# A minibinder against a bacterial methyltransferase

A tyrosine on a loop, flanked by a leucine and a phenylalanine, was the most distinctive residue of this site on a bacterial methyltransferase. Nearby helices added more aromatic rings and several acidic side chains.

Target sequence, possibly a single domain of the protein: MVDISKIGSVEVLKRSFESLKEAKVEVAKILNKKVTAASWKALYENYIVAKPEITDINMIDSIEKLKNSFTNLKEAKEKISKILNRKVAASSWQVLYDKYVIEDLYFKDKVSKYIFYLVEIEGKPQLDFLGITYEYYSNKKVAEKWHKEMIKLIHPDRCKHPKATEAMQVLEKLYKGMI

Starting minibinder, 68 residues: SADREIIPLIEEYFALVIRYRAGHSPADVRAMVDLIARLRRVRPEHPKHARPQSLAIAALEYYVEKAQ

Computed backbone of the complex, before any changes:
Amino acid sequence: MVDISKIGSVEVLKRSFESLKEAKVEVAKILNKKVTAASWKALYENYIVAKPEITDINMIDSIEKLKNSFTNLKEAKEKISKILNRKVAASSWQVLYDKYVIEDLYFKDKVSKYIFYLVEIEGKPQLDFLGITYEYYSNKKVAEKWHKEMIKLIHPDRCKHPKATEAMQVLEKLYKGMI
Amino acid sequence: SADREIIPLIEEYFALVIRYRAGHSPADVRAMVDLIARLRRVRPEHPKHARPQSLAIAALEYYVEKAQ
């Protein structure tokens, strides 16, 4: 009797059964569900690899992984809301994925992200992280719109980040160079 | 997976940039060179990892070049 929990690779899976057809039948019995797989790799990845409980949003590396990790969209929204400690509003798997899974998780929020880019990075990489292109230097209206939007996010009167004042100084220096 | 292997490298990048800006030590420049090499060996596919990786490499390369 094959213990599929001990199958750690495609090669071990192949050695555990006489054929792919036999493997699919036995795996379907063990899992008590229909198995559809056209290859040993598909059988392994979709049915054999243990799916740990999602406790960290970074464990979800594709929309397919998202759909496969939860029973339905309602459950996914509830569990991701707990993981992120924030309300989740999404009307589809794609919206849930785009807004809450692929968002930049290396920063607490957008304000902290932009303050880091302004204060802790310099030179060309700083411009790249901020999304500043040639157009910002050739189109005054683009630069002015960006400047107003950034002030709304990082101005010390509007946020409590300890480096907000330093970030504002850098923002003004960059903006001065655009106009 | 490659996507999960990148996480500790990006965390290392954040710490290293902050430390380098505070002290500008040659040891930190050498650490940046090593981190660039380690970052380049990982091929994450998910945008939440691939974009920060790309930006981290660019930022580290800028500091290494300026220090030379």

All structures and binding outcomes here were predicted by a model, and none was measured in an assay. Each round mutated the best binder so far, the incumbent, and was judged against it.

## Helices 1 and 3 and the aromatic patch

Round 1 tried H49→R in helix 3, which was disfavored by the calculation. Neither the starting design nor the variant could be placed reliably on the target, so contacts could not explain the difference.

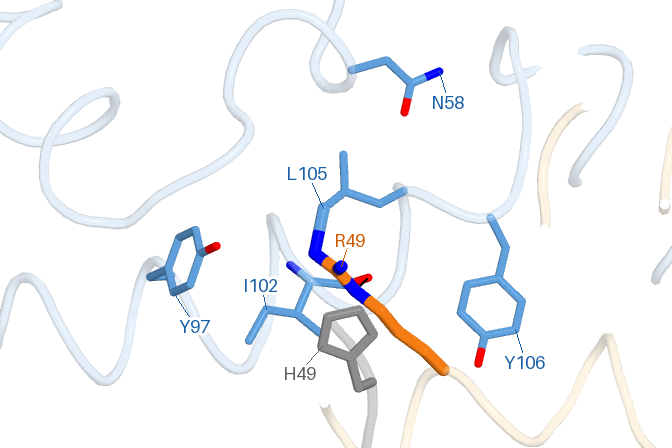
H49→R near target I102, L105 and Y106, with the old side chain gray, the new one orange and target residues blue. In every panel, a dashed line is a polar contact in that particular model; the discussion ignores those that don't recur across predictions.

In round 2, F14→V in helix 1 was predicted to be strongly beneficial and gave a new incumbent. The binder now took a well-defined position, with V14 against target F107 and F116. The phenylalanine had perhaps been too bulky to let the helix settle against those rings.

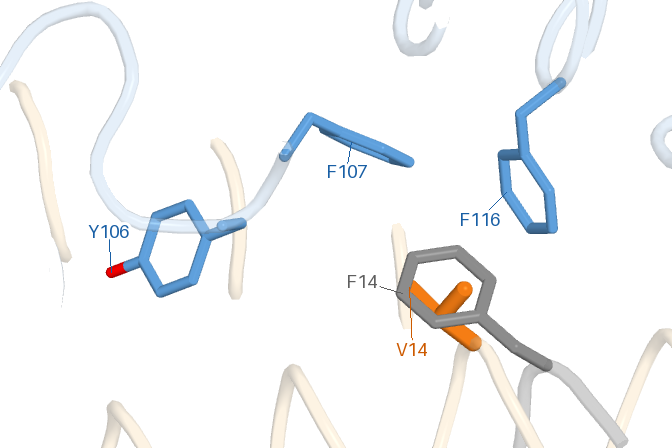
F14→V with target Y106, F107 and F116.

Round 3 repeated H49→R on this background, and it underperformed badly in silico. The histidine had hydrogen-bonded to target Y106, whereas arginine only grazed target L105, and binder P52 also lost its packing on Y106. The compact imidazole probably held a bonding partner at a distance the long arginine could not easily match.

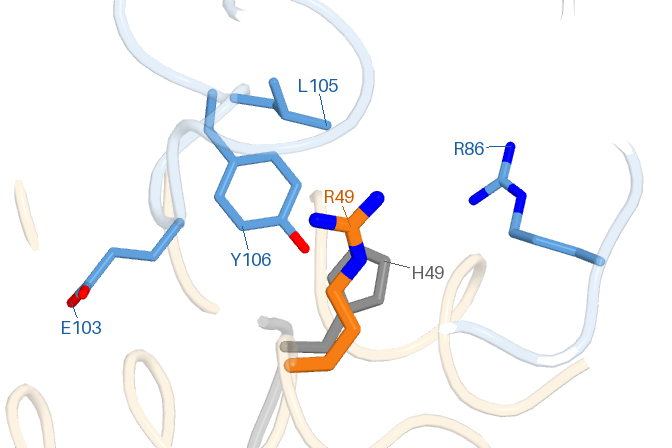
H49→R with target L105 and Y106, the old binder superposed on the new pose.

Round 4, P52→M in helix 3, was predicted to be neutral, and the incumbent stayed. Methionine kept the contact with target Y106 and also reached target F129, but the extra hydrophobic contact brought no evident advantage.

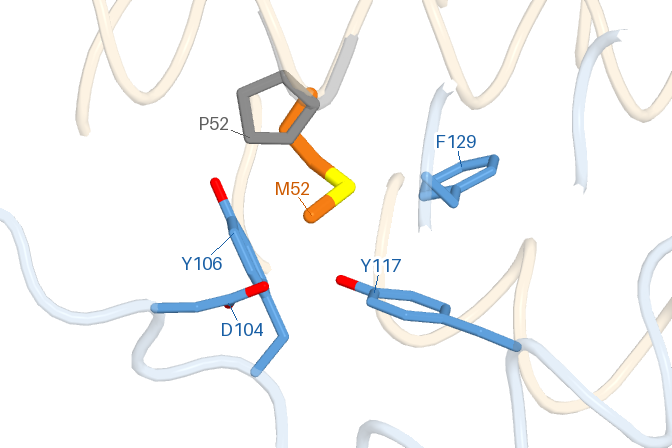
P52→M with target Y106 and F129, the old binder superposed on the new pose.

Round 5 paired V14→A with A58→F in helix 3, and the calculation strongly disfavored the result. Alanine at 14 still met target F116 but no longer F107, and binder Y13 came away from target I121. Position 58, which had only brushed target P125, now lay against target K124, P125 and D128. An underfilled aromatic patch or a large ring among charged residues could each have been costly.

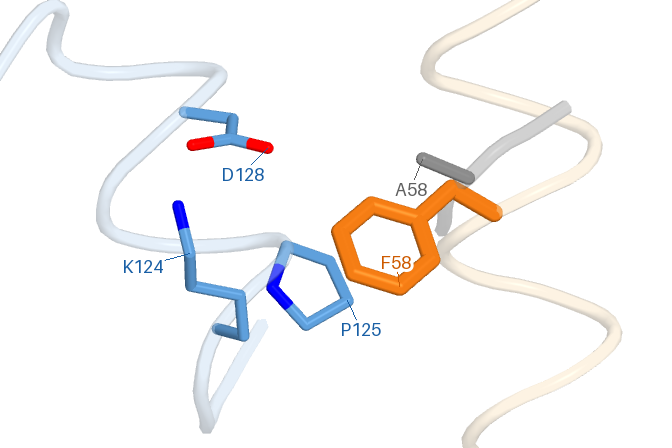
A58→F with target K124, P125 and D128.

## Around the acidic turn

A59→F in helix 3, tried in round 6, was predicted to be severely deleterious. The alanine had rested on target I121, and with phenylalanine the model found no dependable binding position. The helix apparently ran close enough to the target here to admit a methyl group but not a ring.

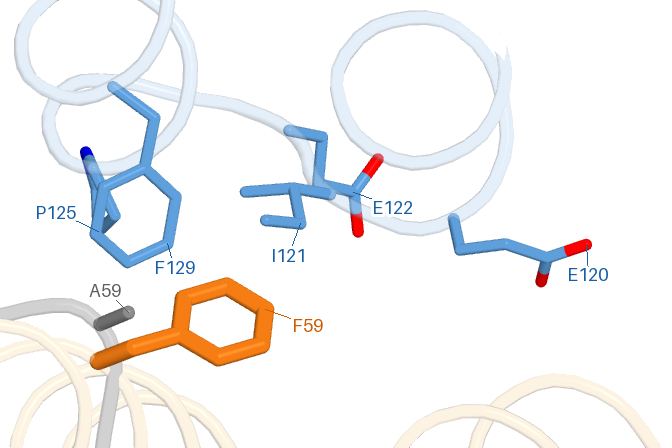
A59→F with target I121, P125 and F129.

Round 7 combined R4→Y and R21→N in helix 1 and underperformed in silico. Position 4 made no persistent target contact either way. Binder R21 had formed salt bridges with target E120 and E122 and a hydrogen bond to the backbone of target V119, while asparagine bonded only to E120. The binder shifted, taking its I7 and I10 off target Y106 and bringing its E11 near the like-charged target E103. Losing the long cation seemed the likelier cause.

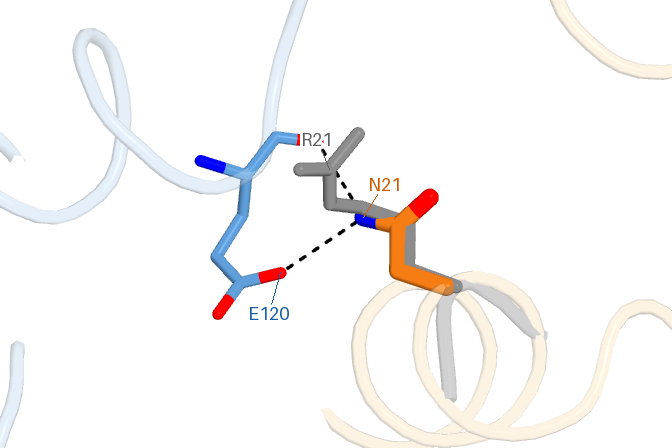
R21→N with target E120, the old binder superposed on the new pose.

In round 8, A56→Y and Y63→K, both in helix 3, were heavily disfavored by the calculation, and the variant had no reliable placement. Binder Y63 had lain against target E122 and hydrogen-bonded to the backbone of target E120, while A56 had just reached target F129. Lysine might seem suited to an acidic turn, but either the lost tyrosine or crowding at 56 could have outweighed its charge.

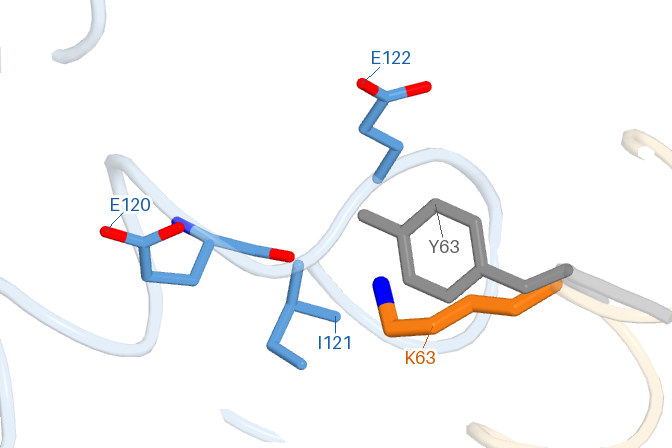
Y63→K with target E120, I121 and E122, the variant superposed on the earlier design's pose.

## The hydrophobic center and its rim

Round 9 brought V17→L in helix 1 together with P52→Y, and fell far below the incumbent in silico. Valine had touched target F116 and E120, but leucine kept only F116, while the new tyrosine met target Y106 and F129. Polar contacts appeared with target D61 and D98, yet binder I7 left target Y106, and binder Y13 and A59 left target I121. The larger side chains may have disturbed the central packing.

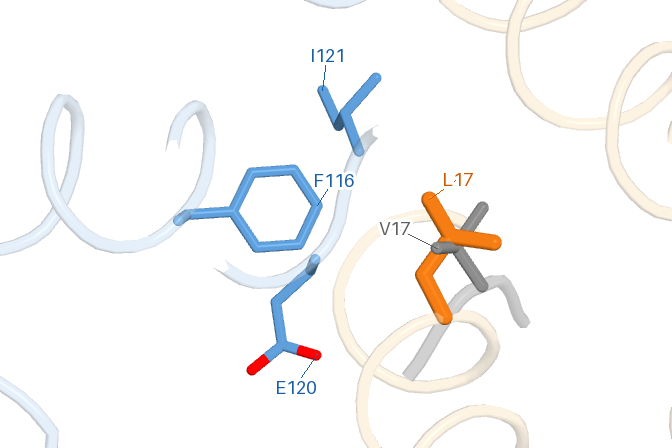
V17→L with target F116, E120 and I121.

For round 10, E11→N in helix 1 with K48→Y in helix 3 was predicted to be deleterious. Position 11 went from no lasting contact to a glancing one with target L105 and Y106, and position 48 lay on target I102 as before. These small differences did not explain the loss.

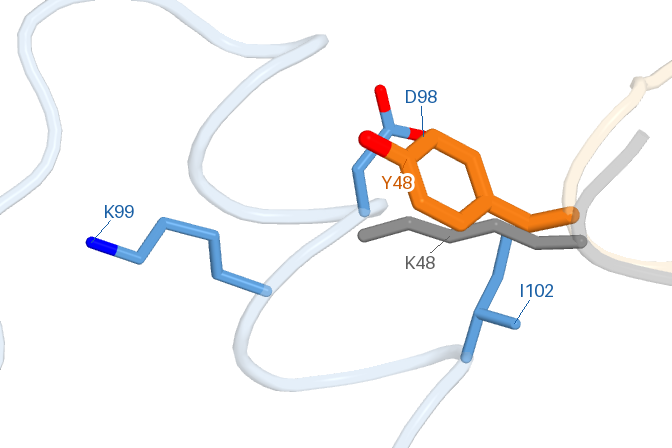
K48→Y with target D98, K99 and I102.

Round 11 introduced V14→I and A58→G, which were favored by the calculation and carried forward. Isoleucine kept the contacts with target F107 and F116, and glycine, like alanine, only skimmed target P125. Elsewhere, binder Y13 gained a hydrogen bond to target Y117, binder L55 settled against the same ring, and binder V17 reached target I121. A slightly fuller side chain at 14 or more clearance at 58 may have seated the helices better.

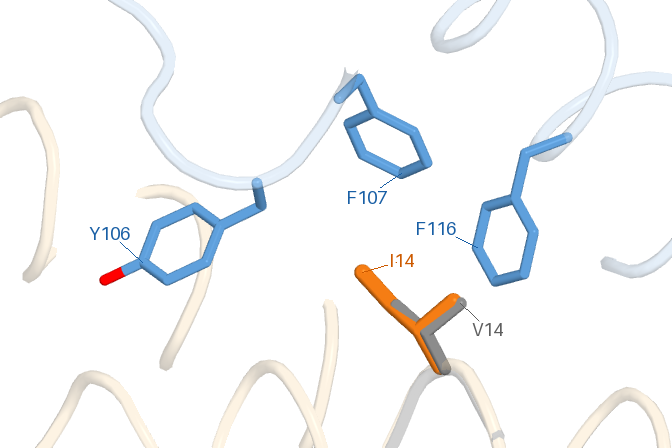
V14→I with target Y106, F107 and F116, the old binder superposed on the new pose.

Round 12 made I14→S along with R51→M and L55→F in helix 3, a set predicted to be strongly deleterious. No trustworthy pose remained. In the incumbent, I14 had met target F107 and F116, R51 had hydrogen-bonded to the backbone of target D128, and L55 had covered target Y117, D128 and F129. Serine was small and polar for an aromatic patch, methionine could not replace arginine's bond, and phenylalanine added bulk, so any of them could have contributed.

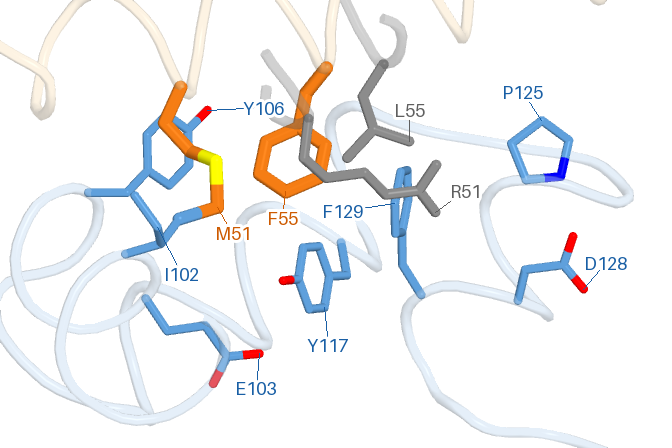
L55→F and R51→M with target Y106, Y117, D128 and F129.

P52→M returned alone in round 13, and this time it underperformed in silico. Methionine again spanned target Y106 and F129, and new contacts included a salt bridge from binder R4 to target D61. However, binder Y13 lost its bond to target Y117, and both Y13 and V17 withdrew from target I121. Undoing some of the packing gained in round 11 could explain why a once neutral mutation now carried a cost.

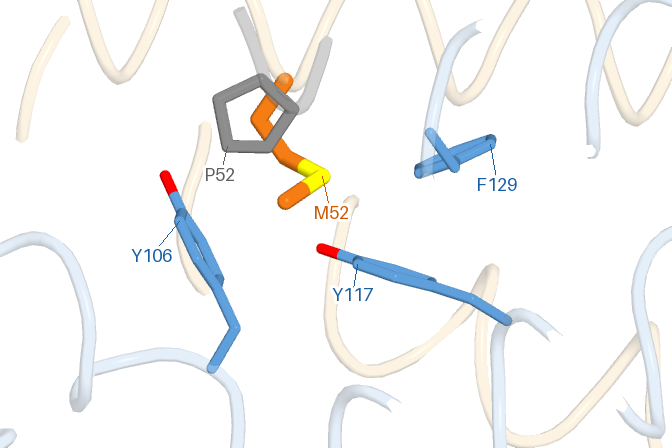
P52→M with target Y106, Y117 and F129, the old binder superposed on the new pose.

Round 14 joined P52→M to Y13→M in helix 1 and H46→K in a loop, and the variant outperformed the incumbent in silico and replaced it. Binder M13 kept target F116 but gave up the tyrosine's contacts with target Y117 and I121. Binder K46 let go of target I60, D61 and I102, and M52 lay on target Y106 alone. Binder A59 moved from target I121 to F129, while binder V17 and L55 lost target I121 and Y117, respectively. The contacts, mostly losses, did not explain the gain, and no single mutation could be credited.

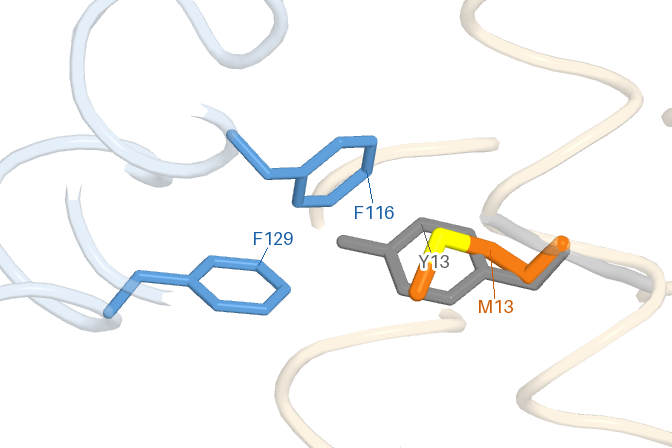
Y13→M with target F116 and F129, the old binder superposed on the new pose.

## Along both helices, from acidic turn to tyrosine loop

In round 15, I18→L in helix 1 and L55→F were sharply disfavored by the calculation. Each kept its partners, target F116 and E120 for position 18 and target D128 and F129 for position 55. Although binder I14 and A59 gained contacts, binder H49 stopped packing against target Y106, and binder Y62 lost its hydrogen bond to target E122. Altered side-chain shape at the center may have strained both edges.

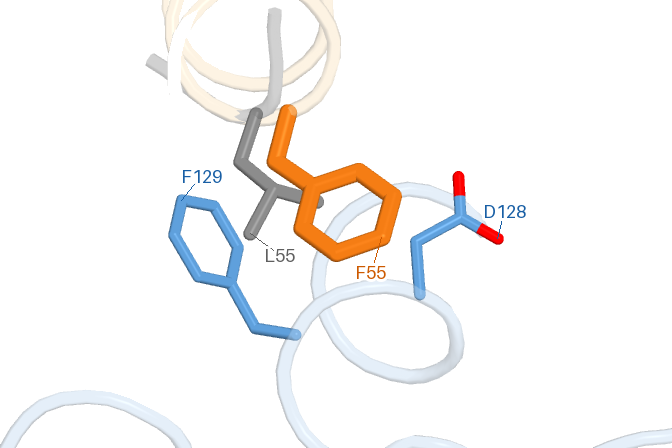
L55→F with target D128 and F129.

Round 16 combined R21→A, K48→G and, late in helix 3, Y62→F, and was predicted to be deleterious. Alanine lost the arginine's salt bridges and backbone bond, barely reaching target E120. Phenylalanine still covered target E122, G123 and P125 but lacked the hydroxyl that had bonded to E122. Position 48 was marginal before and after, so the missing polar contacts at the acidic turn were the more plausible cause.

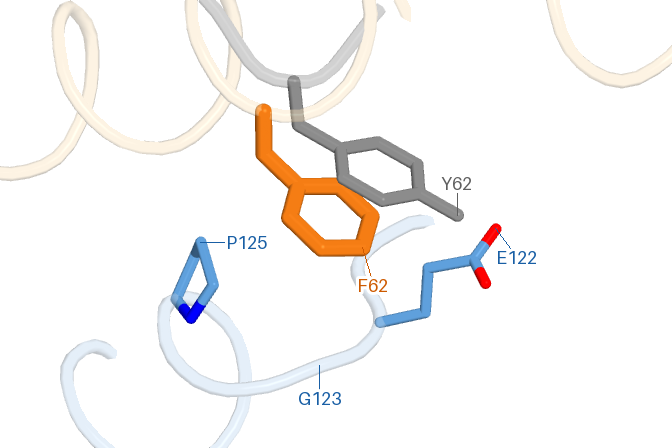
Y62→F with target E122, G123 and P125.

Round 17 tested I14→M, K46→Y and H49→W, which together underperformed in silico. Methionine added target Y106 to the partners of position 14, and tyrosine found target N58 and M59. Tryptophan stayed against target Y106 but hydrogen-bonded to target N58 instead. Meanwhile, binder M13 and V17 both lost target F116, suggesting that contacts at the rim had come at the expense of the center.

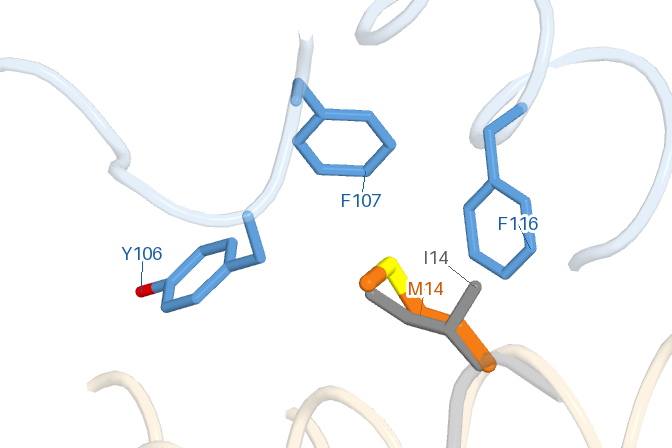
I14→M with target Y106, F107 and F116, the old binder superposed on the new pose.

## The interface as a whole

The best design was that of round 14, carrying Y13→M, F14→I (by way of valine), H46→K, P52→M and A58→G. It far outperformed the start in silico, and its interface was modelled with confidence.

Final sequence: SADREIIPLIEEMIALVIRYRAGHSPADVRAMVDLIARLRRVRPEKPKHARMQSLAIGALEYYVEKAQ

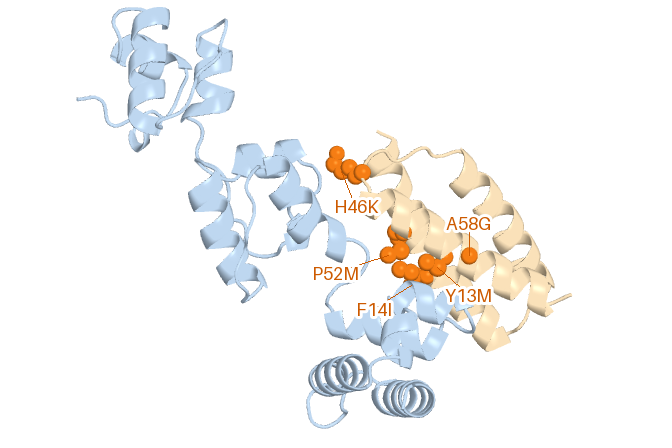
The final complex, with the target pale blue, the binder pale orange and side chains that differ from the start as orange spheres.

The predictions favored medium-sized hydrophobic side chains against the target's aromatic rings. Binder M13, I14, V17 and I18 surrounded target F116, with I14 also reaching target F107. Binder I7, I10 and M52 covered target Y106, and binder L55 and A59 met target F129. Position 14 did best with β-branched valine or isoleucine, whereas the value of methionine at 52 depended on the rest of the sequence.

Around that center, the calculation preferred well-placed polar groups: histidine at 49 for target Y106, arginine at 21 for target E120 and E122, and tyrosines at 62 and 63 along the acidic turn. Binder R51 bonded to the backbone of target D128, and binder K66, never mutated, paired with target E122.

The clearest things to avoid, each predicted from a single mutation, were phenylalanine at 14 or 59 and arginine at 49. Shortening 21, shrinking 14 below valine, replacing the tyrosines at 62 or 63, and placing rings at 52, 55, 56 or 58 were also disfavored, though only tested alongside other mutations. Overall, the predictions favored a close-fitting, largely aliphatic center with its polar edges intact over larger side chains that simply touched more of the target.